The target is a C-type lysozyme inhibitor domain-containing protein from Bacteroidota, possibly a single domain of it: MKKTLFSTLFFAISTISLAQMVGNDKTKHGCITSAGYTYSFIKKDCIKVFEQEIKLLSVKDETSFQKQTCIIFSKNNKKAEVFLDSIEGTVLTRTGKKGNYTWKNGDITVGKNTGYYIKKGDNIIYSQ

The starting antibody Fv, numbered sequentially along each chain: VH: EVQLVESGGGLVQPGGSLRLSCAASGFTFSSYWMHWVRQAPGKGLEWVASISDDGYFKSYADSVKGRFTISADTSKNTAYLQMNSLRAEDTAVYYCARGLSDDDPFVFAYWGQGTLVTVSS VL: DIQMTQSPSSLSASVGDRVTITCRASQSISNELAWYQQKPGKAPKLLIYSTTTLQSGVPSRFSGSRSGTDFTLTISSLQPEDFATYYCQQGYGTPEPILTFGQGTKVEIK

This is the structural model for those sequences.
């Protein structure tokens, strides 16, 4: 699906999706969460997790109830973005030394070993 | 003034090896991503490889993975392309290119003149 | 990999004509699309990046636009120096993207 349709709806003041505004659960960013959209600050756009290149599954759930999330990196890789709720991403800043980079914001950490992982505190909560 | 000068091209037999160099000047080398892009005679552009400003991230086109290695030496302001197990289809003019900016590293703003690699038996 | 399908493969136009070249991405690439001009025997030259942003020194007759996964390069009034081959290039994905070009469009002036 083209994101242009959603962008067009935001820039048109006239009759922008009256049916969508009535009864829709749009976020403050204009993302329709019931349609699976969440906001990415790095992409400056509404995105769907399952469409992203880097997808992860929760590690604390049984296999029948695992949640899916993704990681989006800035082009220069100095920022990473994770999606821990349905509203918007959390942007992390790269830290560490060459060859052992991690991305952090508060107690949230992104790192890579065999695959990417997301930690909260010391606990891995999502992994590939 | 930004300048990129490729060298090291030439004639080589299939299965052979060649190392291309891209000497850079006019900018802070360690602040930009470097890329190799090739063009076979009479054909379009094909991206080959990229290396991040600090050398940590590297990526390769599927057609060259396992055979080509991109590297950089910041002390010499030079990027390299080591080409092994060369094939006839690797015959091309090889350009090095610099990314546009820190925020737009995958836009090729500055290009060298190219160096010709001919792989022929 | 993200395929960039460029059309037409060639075209002929007169000086002063409006020329459009299209490039279609095989998936969403946001605005991560650049256009290059290449003249015979020369390295490519960046024209437009981020879909619509003109590189410094590029004439204002060049413009870029997007509709979904369809990207367009427009030359509003073709000049003799615009005889060249044009390539689109996607730069989508991180941290180690696979970068791809369209196959090129040769513009011939008659």
């Amino acid at each position: 699906m083209k994101k242009t349709l959603f962008s067009t709806l935001f820039f048109a003041i006239s009759t922008i999706s009256l049916a969508q505004m009535v009864g829709n659960d749009k976020t403050k960013h204009g993302c329709i969460t019931s349609a699976g959209y969440t906001y990415s600050f790095i992409k400056k756009d509404c995105i769907k997790v399952f469409e992203q290149e880097i997808k992860l599954l929760s590690v604390k759930d049984e296999t029948s109830f695992q949640k899916q999330t993704c990681i989006i990196f800035s082009k220069n890789n100095k920022k990473a973005e994770v999606f821990l709720d349905s509203i918007e991403g959390t942007v992390l800043t790269r830290t560490g030394k060459k060859g052992n980079y991690t991305w952090k914001n508060g107690d949230i950490t992104v790192g890579k070993n065999t695959g990417y992982y997301i930690k909260k505190g010391d606990n891995i909560i999502y992994s590939q | 003034e930004v300048q990129l000068v490729e060298s090291g091209g030439g004639l080589v037999q299939p299965g052979g090896s060649l190392r291309l160099s891209c000497a850079a000047s006019g900018f802070t080398f360690s602040s930009y991503w470097m890329h190799w892009v090739r063009q076979a005679p009479g054909k379009g552009l094909e991206w080959v490889a990229s290396i991040s400003d600090d050398g940590y991230f590297k990526s390769y086109a599927d057609s060259v993975k396992g055979r080509f290695t991109i590297s950089a030496d910041t002390s010499k302001n030079t990027a390299y392309l080591q080409m092994n197990s060369l094939r006839a289809e690797d015959t091309a003019v090889y350009y090095c290119a610099r990314g546009l900016s820190d925020d737009d590293p995958f836009v090729f703003a500055y290009w060298g003149q190219g160096t010709l690699v001919t792989v022929s038996s | 990999d993200i395929q960039m399908t460029q059309s037409p493969s060639s075209l002929s136009a007169s000086v002063g004509d409006r020329v459009t070249i299209t490039c279609r991405a095989s998936q969403s690439i946001s605005n991560e699309l650049a256009w290059y001009q290449q003249k015979p025997g020369k390295a490519p030259k960046l024209l437009i990046y981020s879909t619509t942003t003109l590189q410094s020194g590029v004439p204002s007759r060049f413009s870029g636009s997007r509709s979904g996964t369809d990207f367009t390069l427009t030359i509003s009034s073709l000049q003799p120096e615009d005889f060249a081959t044009y390539y689109c290039q996607q730069g989508y994905g991180t941290p180690e993207p696979i970068l791809t070009f369209g196959q090129g469009t040769k513009v011939e002036i008659k």

All structures and binding effects here come from computation rather than measurement.

What is the predicted binding outcome of heavy-chain D54S with P105N? A large reduction. In the starting design, D54 in CDR-H2 hydrogen-bonds to target K98 and Y101, while P105 in CDR-H3 rests against target K75. The mutant cannot be placed reliably. Serine's shorter reach or the loss of proline's rigidity could be responsible.

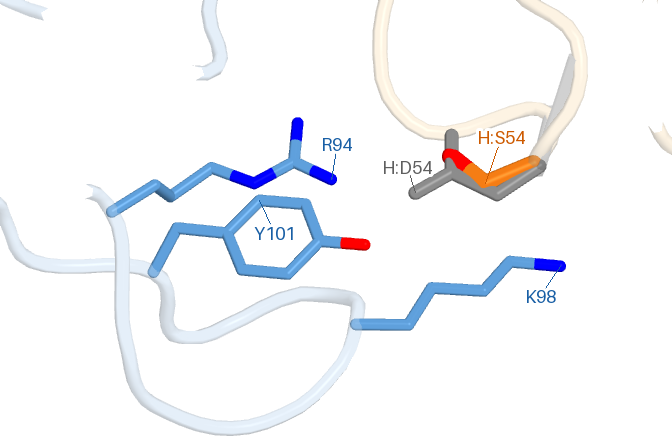
Heavy-chain D54S near target R94, K98 and Y101, with the old side chain gray, the new one orange and the target blue. Throughout, dashed lines are the polar contacts of just the one model drawn; a bond that most other predictions lack is treated as absent in the text.

Gain, loss or no change from light-chain S30T? No change is predicted. S30 in CDR-L1 only grazes target K43, and threonine finds no lasting partner, so the extra methyl seems to offer little. The starting design remains the current lead.

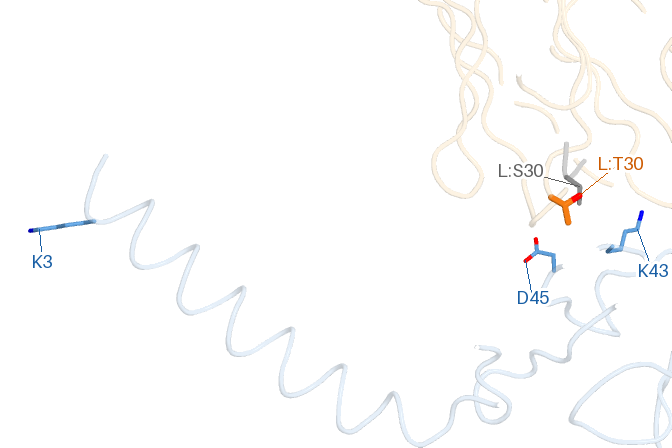
Light-chain S30T near target K43 and D45.

Does the antibody bind better with heavy-chain Y56W and light-chain T94K? No, about the same, by prediction. Tryptophan keeps the tyrosine's contacts with target G99 and Y101 and adds K98. In CDR-L3, lysine trades threonine's hold on target F73, S74 and K75 for a salt bridge to E53. Gains and losses may cancel, and neither swap is kept.

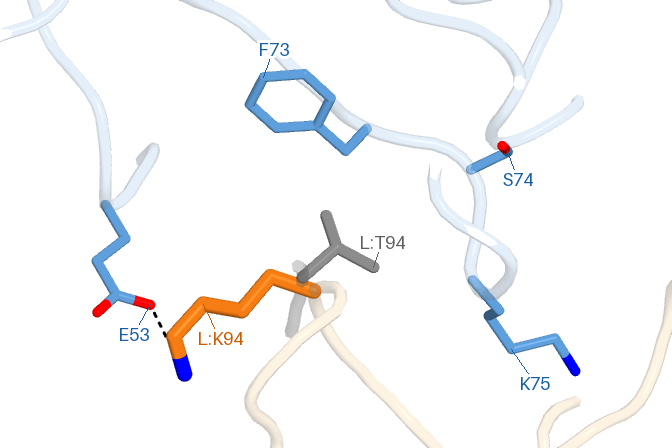
Light-chain T94K with target E53, F73, S74 and K75.

What is the computed outcome of heavy-chain D104G? A reduction. This CDR-H3 aspartate forms a salt bridge with target K75, and with glycine the binding position becomes uncertain. Losing the charge with nothing in return may hurt, as may loosening the loop.

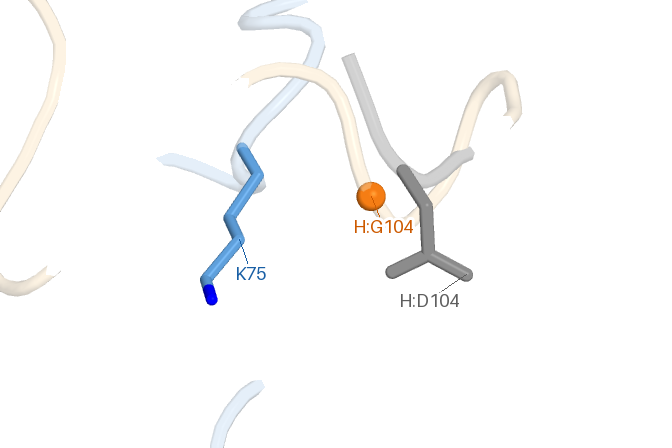
Heavy-chain D104G beside target K75.

Gain, loss or no change from heavy-chain D104Q with light-chain E32Y? No predicted change, so the current lead stays. Both acids give up their salt bridges to target K75. Glutamine makes no lasting contact, but tyrosine lies against target K43 and K75, and light-chain G91 and Y92 gain backbone hydrogen bonds to K75. These may compensate for the missing charges.

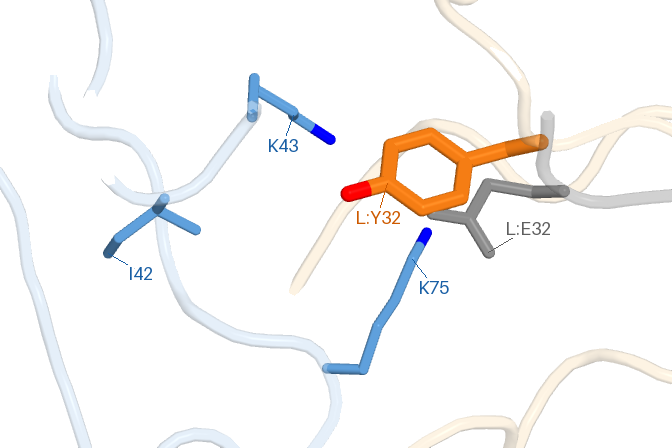
Light-chain E32Y with target K43 and K75.

Is predicted binding better with heavy-chain G55R and light-chain E32L? No, far worse, with no dependable placement on the target. G55 in CDR-H2 brushes target K98, so arginine may bring crowding and repulsion. Leucine cannot replace E32's salt bridge to target K75. Either swap could be the cause.

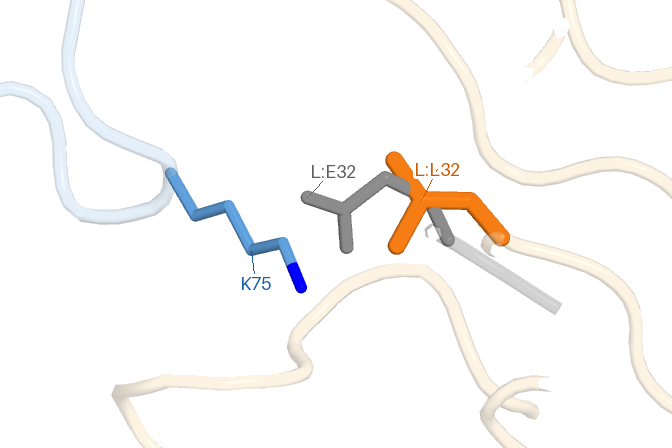
Light-chain E32L beside target K75.

What is the modelled outcome of heavy-chain Y56L with F57Y? No meaningful shift, and neither is kept. Leucine touches target K98 and Y101 instead of G99 and Y101, while the new tyrosine hydrogen-bonds to target N77 but leaves W103. The antibody repositions, gaining a salt bridge from heavy-chain D53 to target K78 and losing the hydrogen bonds of heavy-chain D54. It looks like an even trade.

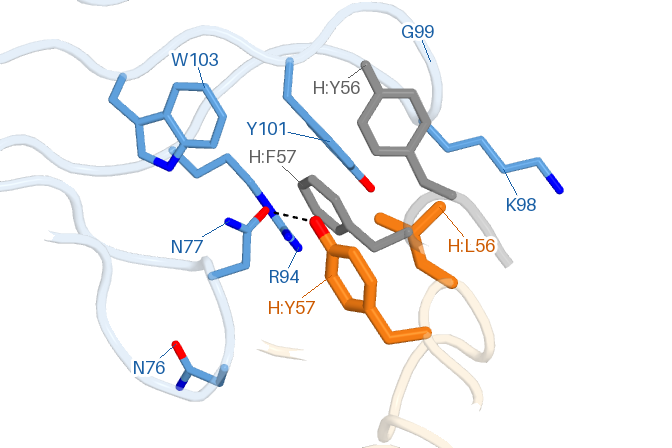
Heavy-chain Y56L and F57Y with target N77, K98, G99, Y101 and W103.

Gain, loss or no change from heavy-chain W33Q with light-chain S30R? A predicted gain. In CDR-H1, tryptophan only skims target K75 and N77, whereas glutamine hydrogen-bonds to the K75 backbone. Arginine reaches target D45 and forms a salt bridge that serine cannot. Both plausibly help, though their shares are unknown. This mutant becomes the current lead.

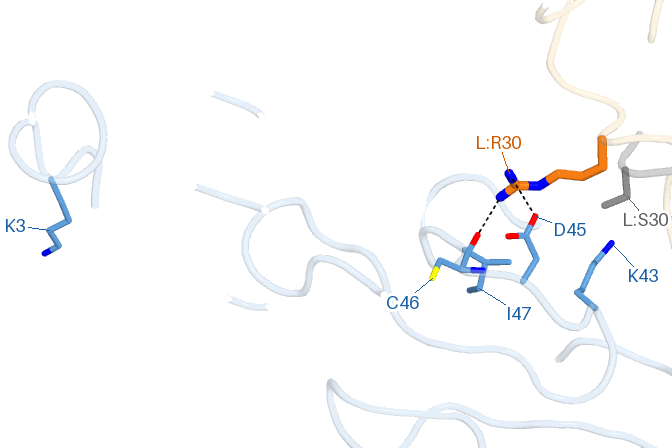
Light-chain S30R with target K43 and D45.

Is the antibody expected to bind better with light-chain G91D? No, about the same. The CDR-L3 glycine has no lasting target contact, while aspartate makes a salt bridge and a backbone hydrogen bond to target K75. However, heavy-chain Q33 loses its bond to K75 and heavy-chain D102 lets go of target N76, perhaps offsetting the benefit. The swap is set aside.

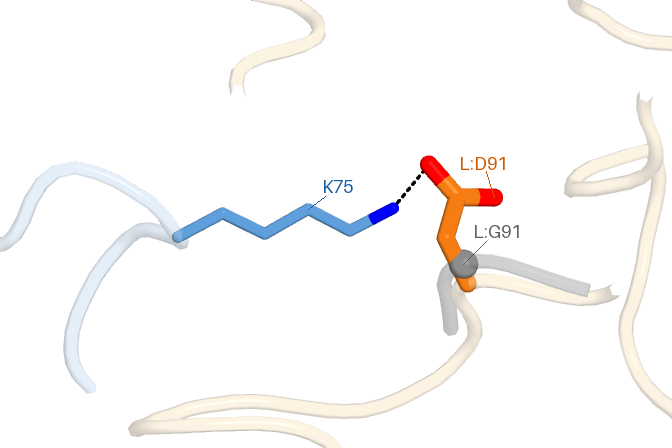
Light-chain G91D beside target K75.

What is the predicted outcome of heavy-chain G55T with Y56R? A large reduction, leaving no trustworthy arrangement of the complex. Arginine removes the ring lying on target G99 and Y101 and puts positive charge near K98. Threonine may strain a backbone that needs glycine. Both mutants that replace G55 fare badly, but each carries another swap.

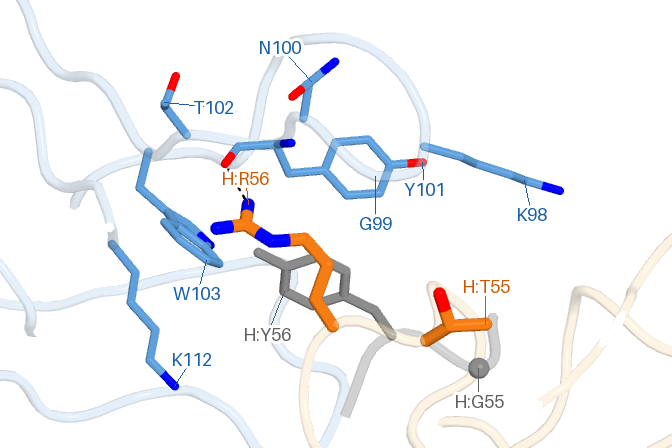
Heavy-chain G55T and Y56R near target K98, G99 and Y101.

Gain, loss or no change from heavy-chain S52D? A computed gain. Serine in CDR-H2 hardly reaches target N77, while aspartate hydrogen-bonds to it, and heavy-chain D54 now settles against target K98. The longer, acidic side chain probably suits this polar, lysine-rich surface. The swap joins the current lead.

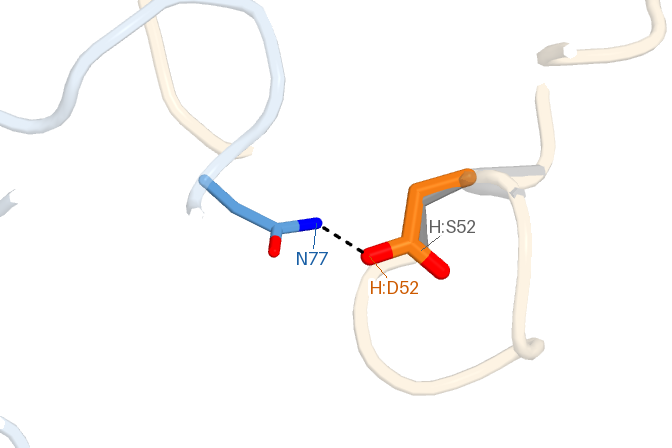
Heavy-chain S52D beside target N77.

With that aspartate in place, is predicted binding better with light-chain G91D? No, worse. D91 again supplies the salt bridge and backbone hydrogen bond to target K75 that glycine lacks, so the contacts do not explain the decline. The current lead keeps its glycine.

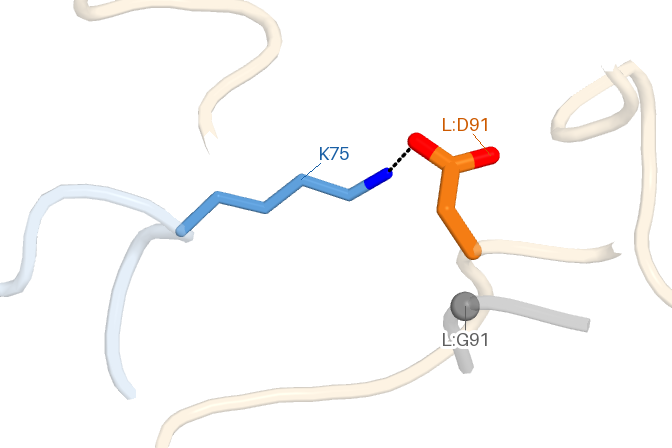
Light-chain G91D and target K75.

What is the modelled outcome of reverting with heavy-chain D52S and light-chain R30S? A reduction. Position 52 loses its hydrogen bond to target N77, and position 30 loses its salt bridge to target D45 and its bond to the K43 backbone. This agrees with the earlier gain from D52 but does not isolate the value of R30. Both stay in the current lead.

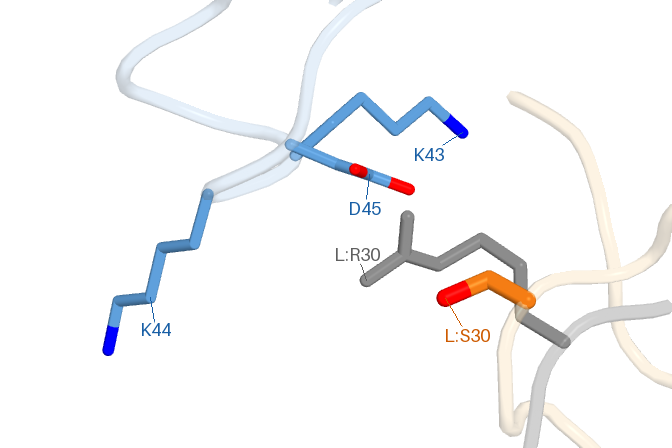
Light-chain R30S with target K43, K44 and D45.

Gain, loss or no change from light-chain G91D with I98W? A predicted gain, and both are kept. D91 engages target K75 as before, while neither isoleucine nor tryptophan at CDR-L3 position 98 holds a lasting target contact. The antibody shifts: heavy-chain D53 gains a salt bridge to target K78 and heavy-chain F57 meets target Y101, although heavy-chain D52 releases target N77. Since G91D alone hurts this same design, tryptophan appears to matter, perhaps by reshaping the loop or the pairing of the chains.

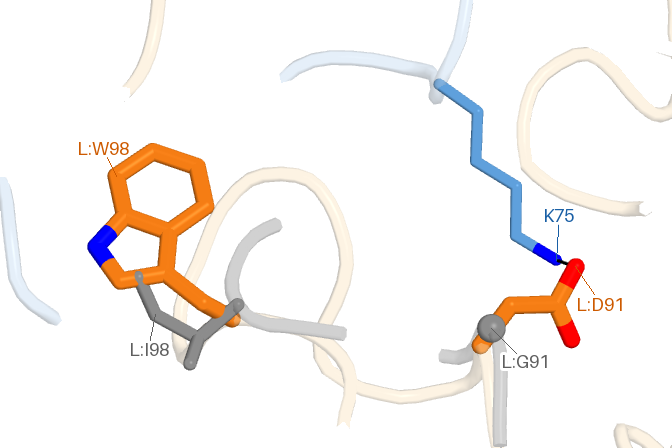
Light-chain G91D and I98W, with target K75.

The best design overall carries heavy-chain W33Q and S52D with light-chain S30R, G91D and I98W. It is predicted to bind far better than the start, with a confidently modelled interface: VH: EVQLVESGGGLVQPGGSLRLSCAASGFTFSSYQMHWVRQAPGKGLEWVASIDDDGYFKSYADSVKGRFTISADTSKNTAYLQMNSLRAEDTAVYYCARGLSDDDPFVFAYWGQGTLVTVSS VL: DIQMTQSPSSLSASVGDRVTITCRASQSIRNELAWYQQKPGKAPKLLIYSTTTLQSGVPSRFSGSRSGTDFTLTISSLQPEDFATYYCQQDYGTPEPWLTFGQGTKVEIK

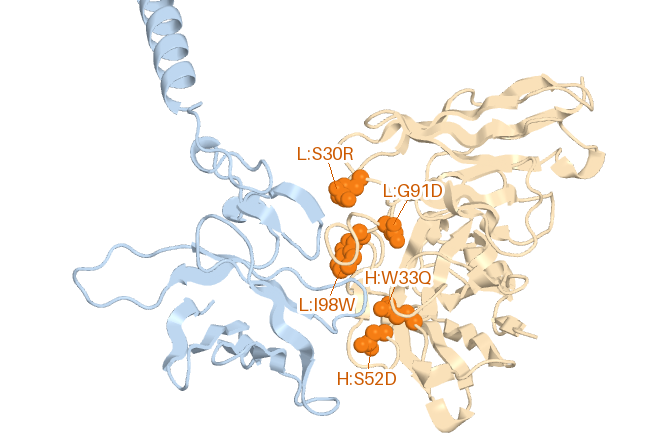
The final complex, with the target pale blue, the antibody pale orange and the changed side chains as orange spheres.

The predictions favor surrounding target K75 with acids at light-chain 32 and 91, a hydrogen-bonding glutamine at heavy-chain 33, and the rings of heavy-chain P105 and F106. D91 pays off only alongside light-chain W98. They also favor heavy-chain aspartates at 53 and 102 for target K78, at 54 for K98 and Y101, and at 52, although its bond to N77 does not persist. Bulky, uncharged side chains at heavy-chain 56 and 57 suit the patch around target Y101, while light-chain R30 and Y92 cover target K43 to D45.

The predictions argue against glycine at heavy-chain 104 and, less firmly because the swaps come in pairs, against replacing heavy-chain D54, G55 or P105, putting positive charge near target K98, or using leucine at light-chain 32. An added salt bridge is no guarantee of better predicted binding, because its worth depends on the residues around it.